Biochemist: What is the target?

Structural biologist: Ferrous iron transport protein A from a Clostridiaceae bacterium, or possibly one domain of it. The site combines a largely hydrophobic patch, spread over a helix and neighbouring strands, with an adjoining loop.

Biochemist: Here is the target sequence: MEPLETKLTLSDIPNGKSAVITEVIAEDGMRRRLQDLGFIVGNNVDSLNTAAIGDLTAYRINGTVIAIRKDDTDNILVEEINV

And the starting design, a 73-residue minibinder: MSEEERDMAKIYGYTYFVAFEGLMKKGKYSEKMKKEIKEIGNKALELLEKAGEEELAKIMKEMKEEFEKEINQ

The two are predicted to dock like this:
């Protein structure tokens, strides 16, 4: 019997909540660009708001605002911050 | 045109779209925020045009015009 496994992605973080990045699956150029902008293991990210168009969510990272498609945030693993 | 430049153009364009939609929902932006959004939009347009993304650049240009009307009211 296989254990139940739940992996939390950046996509799963509700707007208004924060998380710490635990893994970035950087198999293409977009995720390397995001890592250059601060989406790296150990860094904090705040989920701000989600646009109706394009499955885009704005995040605050390193004091700046960056919007990311769901296709990319599904590949950024996180741990939700309990406050 | 490098793949890196294309990806950066997309990131800036995405950020502008979200900022634009946020403005349309809230209707309140500080002067600092307005300036930052204008700069993001200008950078996105520059990169999209360099990348040959003509349709996206046209859409971006139209959105920038609408954004500037909204903040100048």
């Amino acid at each position: 019997m296989e254990p139940l496994e739940t992996k939390l992605t950046l996509s799963d973080i509700p707007n208004g909540k924060s998380a710490v990045i635990t893994e970035v699956i950087a198999e293409d150029g977009m995720r390397r660009r995001l890592q250059d902008l601060g989406f790296i293991v150990g860094n904090n990210v705040d989920s701000l708001n989600t646009a109706a168009i394009g499955d885009l969510t704005a995040y605050r990272i390193n004091g700046t605002v960056i919007a990311i498609r769901k296709d990319d945030t599904d590949n950024i693993l996180v741990e939700e911050i309990n406050v | 045109m490098s793949e890196e430049e294309r990806d950066m153009a997309k990131i800036y364009g995405y950020t502008y779209f979200v900022a634009f939609e946020g403005l349309m929902k809230k209707g309140k932006y500080s002067e600092k925020m307005k300036k930052e959004i204008k700069e993001i939009g200008n950078k996105a347009l520059e990169l999209l045009e360099k990348a040959g993304e003509e349709e996206l650049a046209k859409i971006m240009k139209e959105m920038k015009e609408e954004f500037e009307k909204e903040i100048n009211q």

How do they meet?

Structural biologist: All structures and binding outcomes here are computed, not measured. The binder's first helix runs from the target's Met30 and Arg33, across Ile66, Ala67 and Leu56, to the loop at Ala51 and Ala52.

Biochemist: The first round changes binder Asp7 to Ser, early in that helix. What happens?

Structural biologist: It comes out behind in the prediction. Asp7 rests on the target's Met30 and hydrogen-bonds to its backbone, whereas the variant has no reliable placement. Serine may be too short to cover that spot.

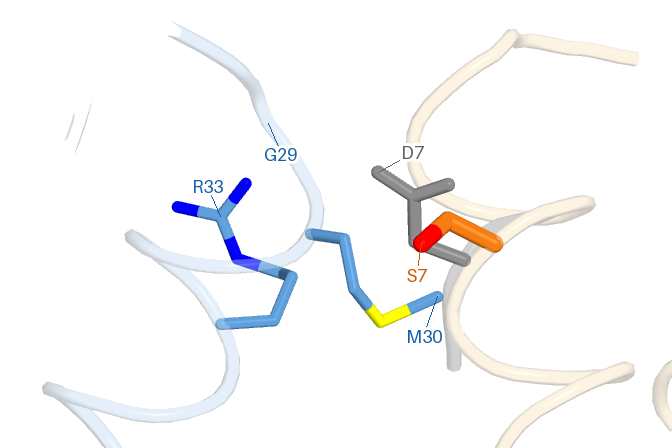
Asp7 to Ser, overlaid on the earlier pose near target Met30 and Arg33, with the old side chain gray, the new one orange and target residues blue. In every panel, a dashed line is a polar contact in that particular model; the description keeps to bonds found in a majority of the models.

Biochemist: And Asp7 to Asn?

Structural biologist: That is predicted to be neutral. Asn7 loses the hydrogen bond but stays against target Met30, and binder Val18 picks up target Ala51. Neither that bond nor the negative charge seems essential.

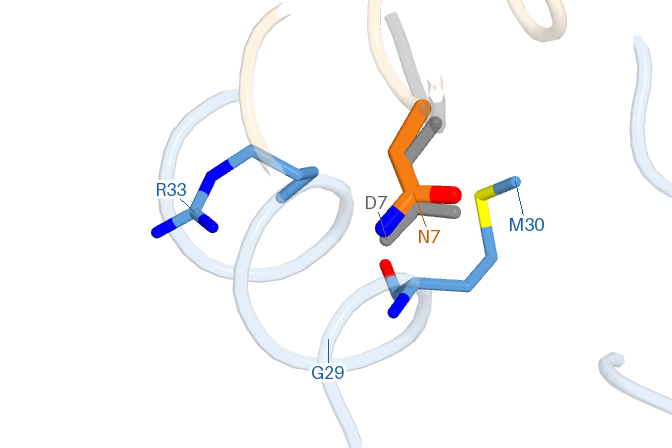
Asp7 to Asn, beside target Gly29, Met30 and Arg33.

Biochemist: What about Asp7 to Trp?

Structural biologist: It ranks lower, with no dependable model of the complex. The large ring may fit poorly where aspartate meets the target's Met30. The starting design remains the running best.

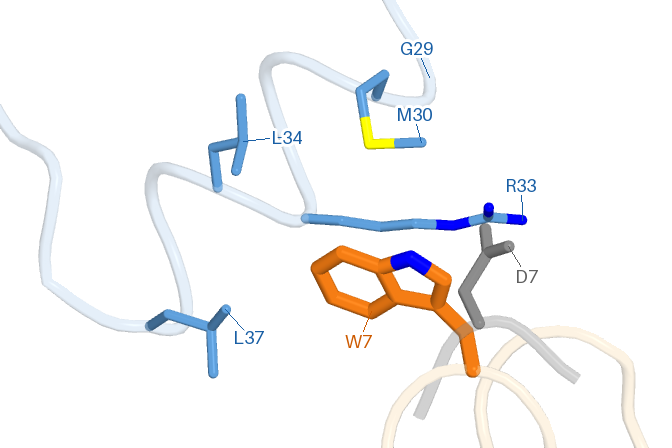
Asp7 to Trp, with target Met30, Arg33, Leu34 and Leu37.

Biochemist: Farther along the helix, how does Lys25 to Thr fare?

Structural biologist: It ranks about level and is not kept. Lys25 only grazes the target's Thr50, and threonine makes no lasting contact, so there is probably little to lose.

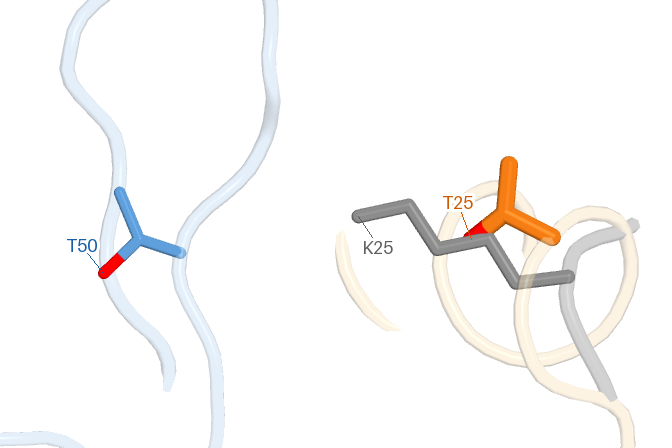
Lys25 to Thr, near target Thr50.

Biochemist: Suppose Glu4 to Asp is combined with Asp7 to Ala.

Structural biologist: The pair is predicted to be deleterious. Glu4 ordinarily lies against target Arg33 and Asp7 against Met30; with both shortened, the binder's position becomes uncertain. Neither change can be blamed individually.

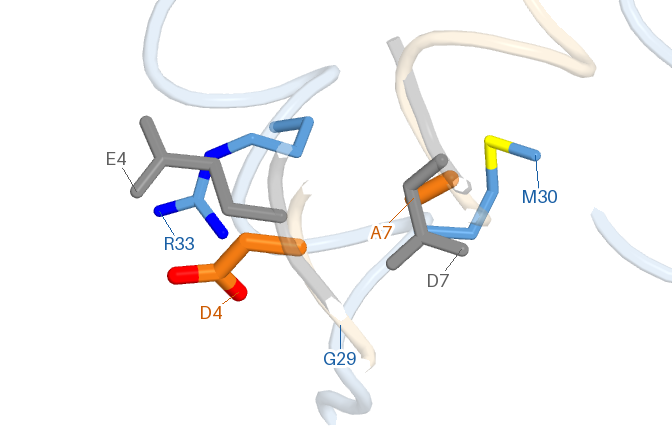
Glu4 to Asp and Asp7 to Ala, by target Gly29, Met30 and Arg33.

Biochemist: What does Thr15 to Lys do, in the middle of the helix?

Structural biologist: It comes out ahead in the prediction and becomes the running best. Thr15 hydrogen-bonds to the backbone of target Ala67; the longer lysine instead bonds to the backbone of Val65 and lies against that residue. Binder Glu53 also gains a salt bridge to target Arg69, and binder Ile59 meets target Ile53, so the benefit may be spread out.

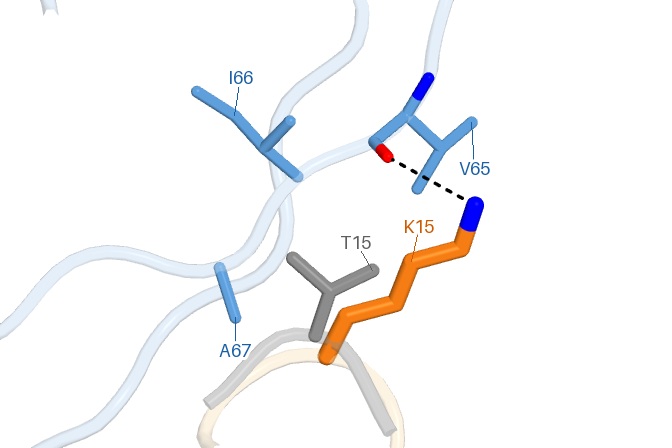
Thr15 to Lys, alongside target Val65, Ile66 and Ala67.

Biochemist: With Lys15 in place, what of Tyr14 to Arg?

Structural biologist: That is predicted to bind far more weakly. Tyr14 covers the target's Leu56, Ala67 and Arg69, while the variant finds no convincing pose. Arginine puts a second positive charge beside Lys15, which might be unfavorable near target Arg69.

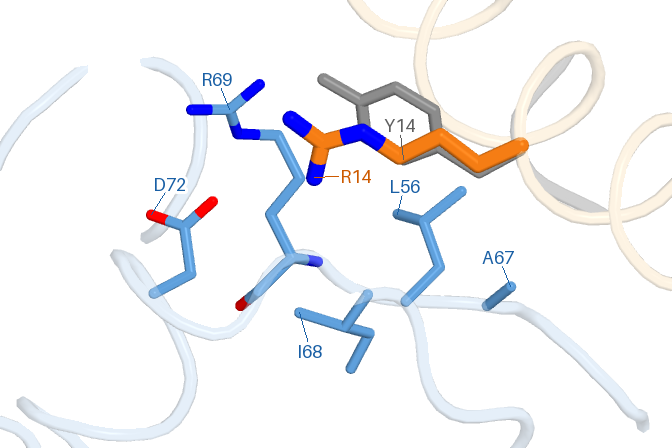
Tyr14 to Arg, overlaid on the earlier pose near target Leu56, Ala67 and Arg69.

Biochemist: And Asp7 to Glu, again on the Lys15 design?

Structural biologist: The prediction is essentially unchanged, so Asp7 stays. In this background aspartate already forms a salt bridge with target Arg33. Glutamate keeps that and the Met30 contact, and touches Gly29 while losing the backbone hydrogen bond. Medium-sized polar residues appear interchangeable here.

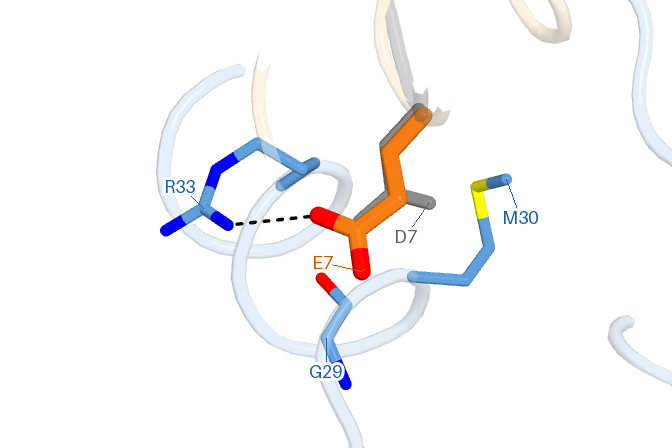
Asp7 to Glu, next to target Gly29, Met30 and Arg33.

Biochemist: What happens when Tyr14 to Arg comes with Lys15 to Thr?

Structural biologist: The design ranks far higher and takes over as the running best. Arg14 lies against target Leu56 and Arg69, giving up tyrosine's Ala67 contact, and Thr15 restores its hydrogen bond to the Ala67 backbone. Binder Ile11 gains target Leu34, although binder Phe17 leaves target Leu56 and the Glu53 salt bridge disappears.

Biochemist: Why would the same arginine behave differently?

Structural biologist: The two Arg14 variants differ only at position 15, so that neighbour decides the result. Threonine may seat the helix appropriately, or simply avoid crowding positive charges. The contacts don't explain why arginine outranks tyrosine, particularly with the like-charged target Arg69 so close.

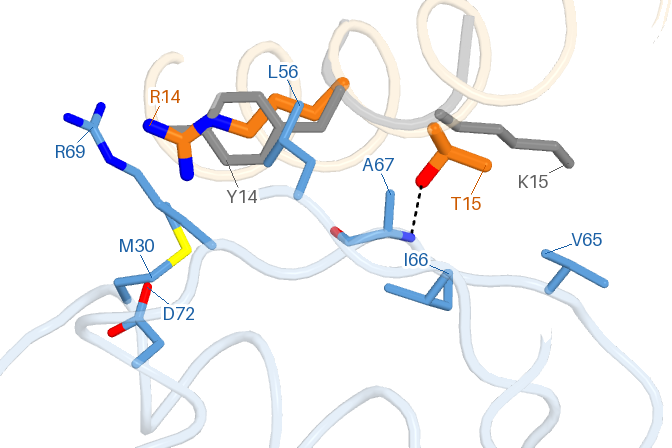
Tyr14 to Arg and Lys15 to Thr, with target Leu56, Val65, Ala67 and Arg69.

Biochemist: From the Arg14 design, how does Glu21 to Asp do?

Structural biologist: It falls far behind in the prediction. Glu21 touches target Ala51 and Ala52 and hydrogen-bonds to the Ala52 backbone. Aspartate, one carbon shorter, retains only Ala51, and binder Ile59 loses target Ile53. Gains elsewhere, including a salt bridge from binder Asp7 to target Arg33, don't compensate. Since the charge is the same, reach seems to matter.

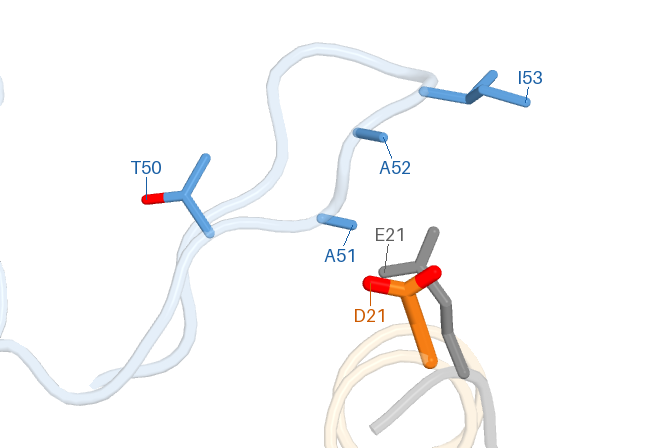
Glu21 to Asp, at target Ala51, Ala52 and Ile53.

Biochemist: Take Ile11 to Glu together with Leu56 to Tyr, in the binder's third helix.

Structural biologist: That combination is predicted to be strongly deleterious, and no trustworthy pose emerges. Ile11 sits among the target's Met30, Leu34, Leu37 and Ile66, whereas binder Leu56 only brushes the target. Burying a carboxylate in that greasy patch is a plausible cause, but the tyrosine could contribute.

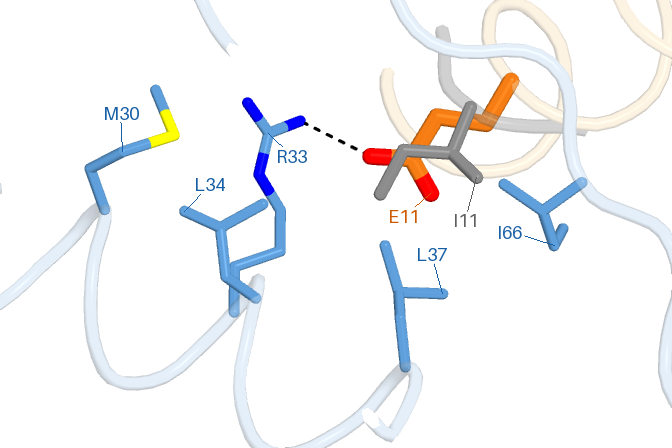
Ile11 to Glu, among target Met30, Leu34, Leu37 and Ile66.

Biochemist: Back on the first helix, what about Gly22 to Val?

Structural biologist: It ranks much lower. Glycine has no steady contact, while valine meets target Asn49 and binder Thr15 adds target Val65. The branched side chain may take up room needed for the helix to settle closely.

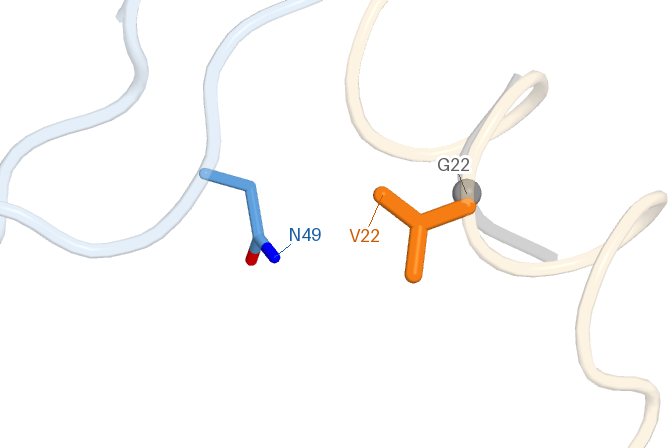
Gly22 to Val, near target Asn49.

Biochemist: How do Ile11 to Ala and Thr15 to Leu fare together?

Structural biologist: Binding is predicted to be much weaker, with the pose unresolved. Alanine would fill less of the patch around target Leu34 and Ile66, and leucine lacks threonine's hydroxyl for bonding to the Ala67 backbone. Either loss, or both, could be responsible.

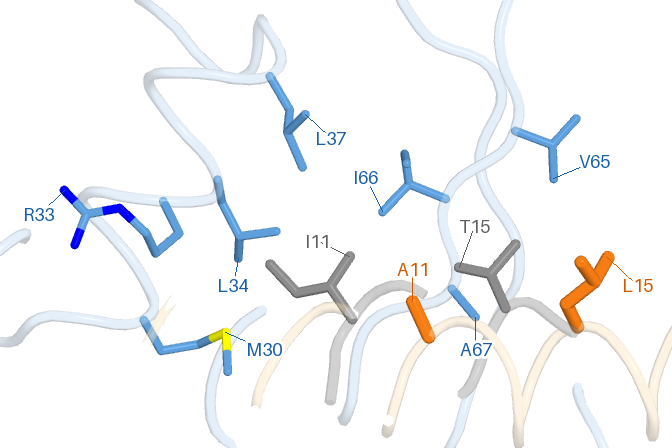
Ile11 to Ala and Thr15 to Leu, overlaid on the earlier pose near target Leu34, Ile66 and Ala67.

Biochemist: And Arg14 to Ala?

Structural biologist: The prediction puts it far behind. Alanine keeps target Leu56 but not Arg69. Binder Glu21 also loses its packing on target Ala52, and binder Ile59 on target Ile53, despite new contacts from binder Asp7 and Thr15. A long side chain apparently matters more than relieving the charge repulsion.

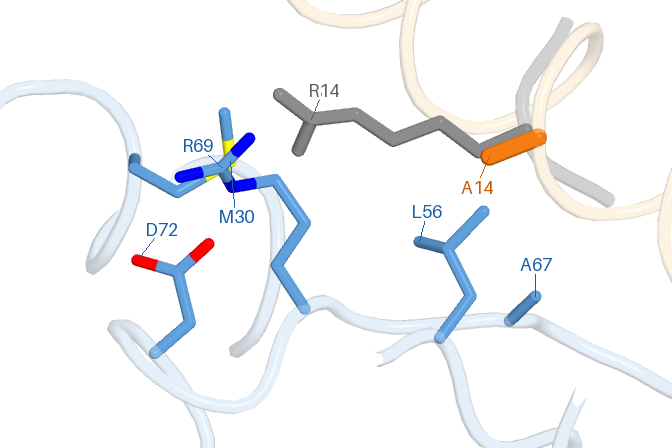
Arg14 to Ala, with target Leu56, Ala67 and Arg69.

Biochemist: What comes of Tyr12 to Phe?

Structural biologist: It ranks lower. Tyr12 just skims the target's Leu37 and Ile66, and phenylalanine sits more fully on Ile66. The contacts offer no explanation for the cost of removing the hydroxyl.

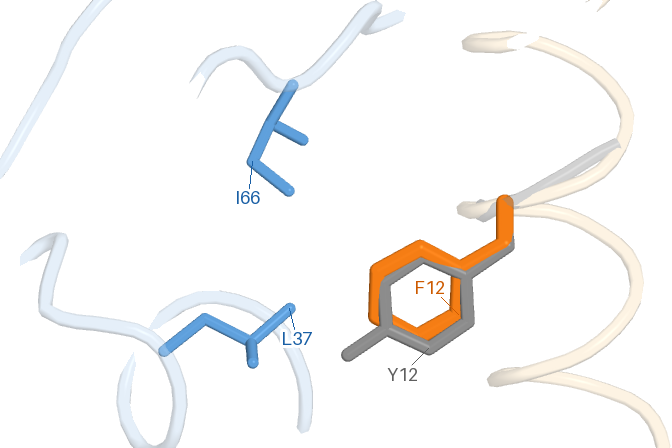
Tyr12 to Phe, beside target Leu37 and Ile66.

Biochemist: What if Gly22 to Val is paired with Ser30 to Asp, in a binder loop?

Structural biologist: The pair is predicted to bind far more weakly and cannot be placed with confidence. Neither original residue has a persistent target contact. Val22 alone already ranks much lower, so aspartate offers no rescue, and its own effect is unclear.

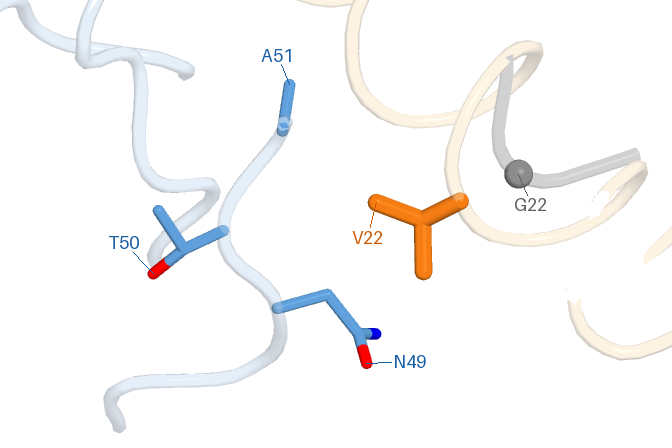
Gly22 to Val, by target Asn49, Thr50 and Ala51.

Biochemist: How about Arg14 to Gly?

Structural biologist: That is predicted to be highly deleterious, leaving the docking uncertain. No side chain remains to cover target Leu56 and Arg69, and glycine can also loosen a helix. It agrees with the alanine result.

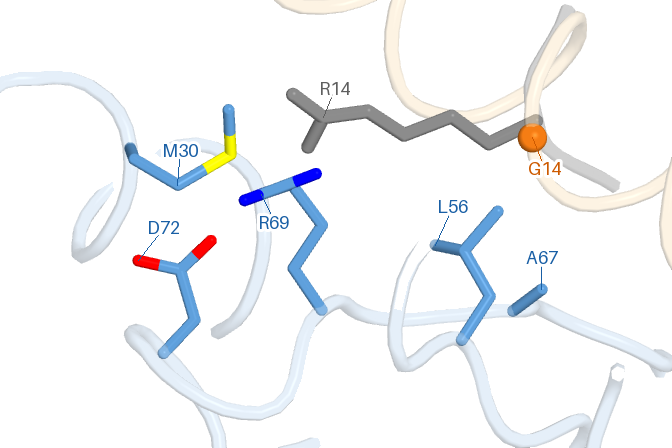
Arg14 to Gly, near target Leu56, Ala67 and Arg69.

Biochemist: And Val18 to Phe, one helical turn along?

Structural biologist: It comes out far behind in the prediction. Valine rests on target Leu56 and Ala67; phenylalanine keeps both and spreads to Asn49, Thr50, Ala51, Thr57 and Ala58. Binder Arg14 even gains a salt bridge to target Asp72. But binder Glu21 no longer nestles against target Ala51 and Ala52, suggesting that the ring disturbs the fit at the loop.

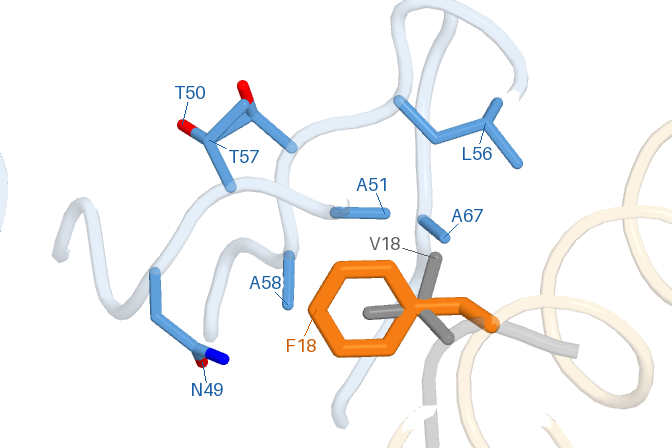
Val18 to Phe, amid target Asn49, Ala51, Leu56, Ala58 and Ala67.

Biochemist: What does Glu4 to Lys do alongside Met8 to Ser?

Structural biologist: Together they rank much lower. Glu4 lies against target Arg33, near the like-charged Asp36, while lysine makes no stable contact. Met8 covers target Arg33 and Leu37; serine offers only a hydrogen bond to Arg33. Lost packing is a likely reason, though the changes cannot be separated.

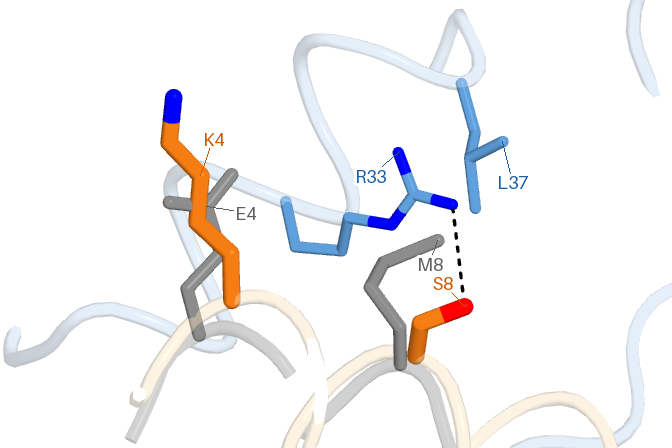
Glu4 to Lys and Met8 to Ser, with target Arg33 and Leu37.

Biochemist: Which design is best overall?

Structural biologist: The one with Arg14 and Thr15. Because position 15 returns to its original residue, Tyr14 to Arg is its only difference from the start. It ranks far higher than the starting design, and its predicted interface is confident.

Its sequence is: MSEEERDMAKIYGRTYFVAFEGLMKKGKYSEKMKKEIKEIGNKALELLEKAGEEELAKIMKEMKEEFEKEINQ

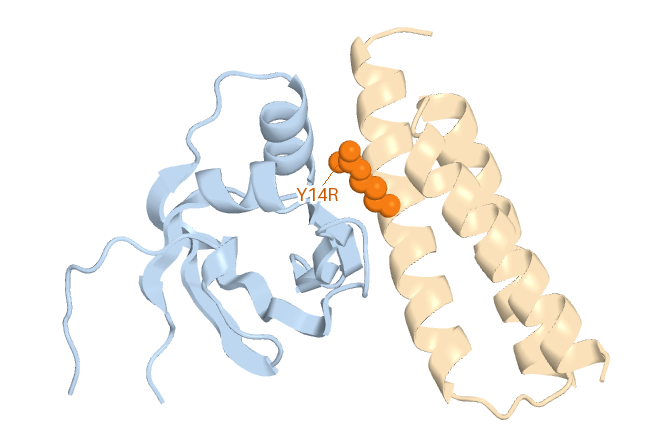
The whole final complex, with the target pale blue, the binder pale orange and the changed side chain as orange spheres.

Biochemist: So what does this target want from a binder?

Structural biologist: The predictions favor a closely seated helix. Binder Met8 and Ile11 supply hydrophobic side chains to the patch around target Leu37, and Glu4 lies against target Arg33, though these positions change only in pairs. Position 7 suits Asp, Asn or Glu beside target Met30, rather than Ser or Trp.

In the middle, they favor a long Arg14 over target Leu56 and Arg69, with Thr15 bonding to the Ala67 backbone and tyrosine kept at 12. Toward the target's loop, they favor a compact Val18, a Glu21 long enough to reach the Ala52 backbone, and glycine at 22.

Avoid pairing Arg14 with Lys15, shortening 14 or 21, and adding bulk at 18 or 22. Extra contacts alone do not make for tighter predicted binding, especially when the grip on the target's loop suffers.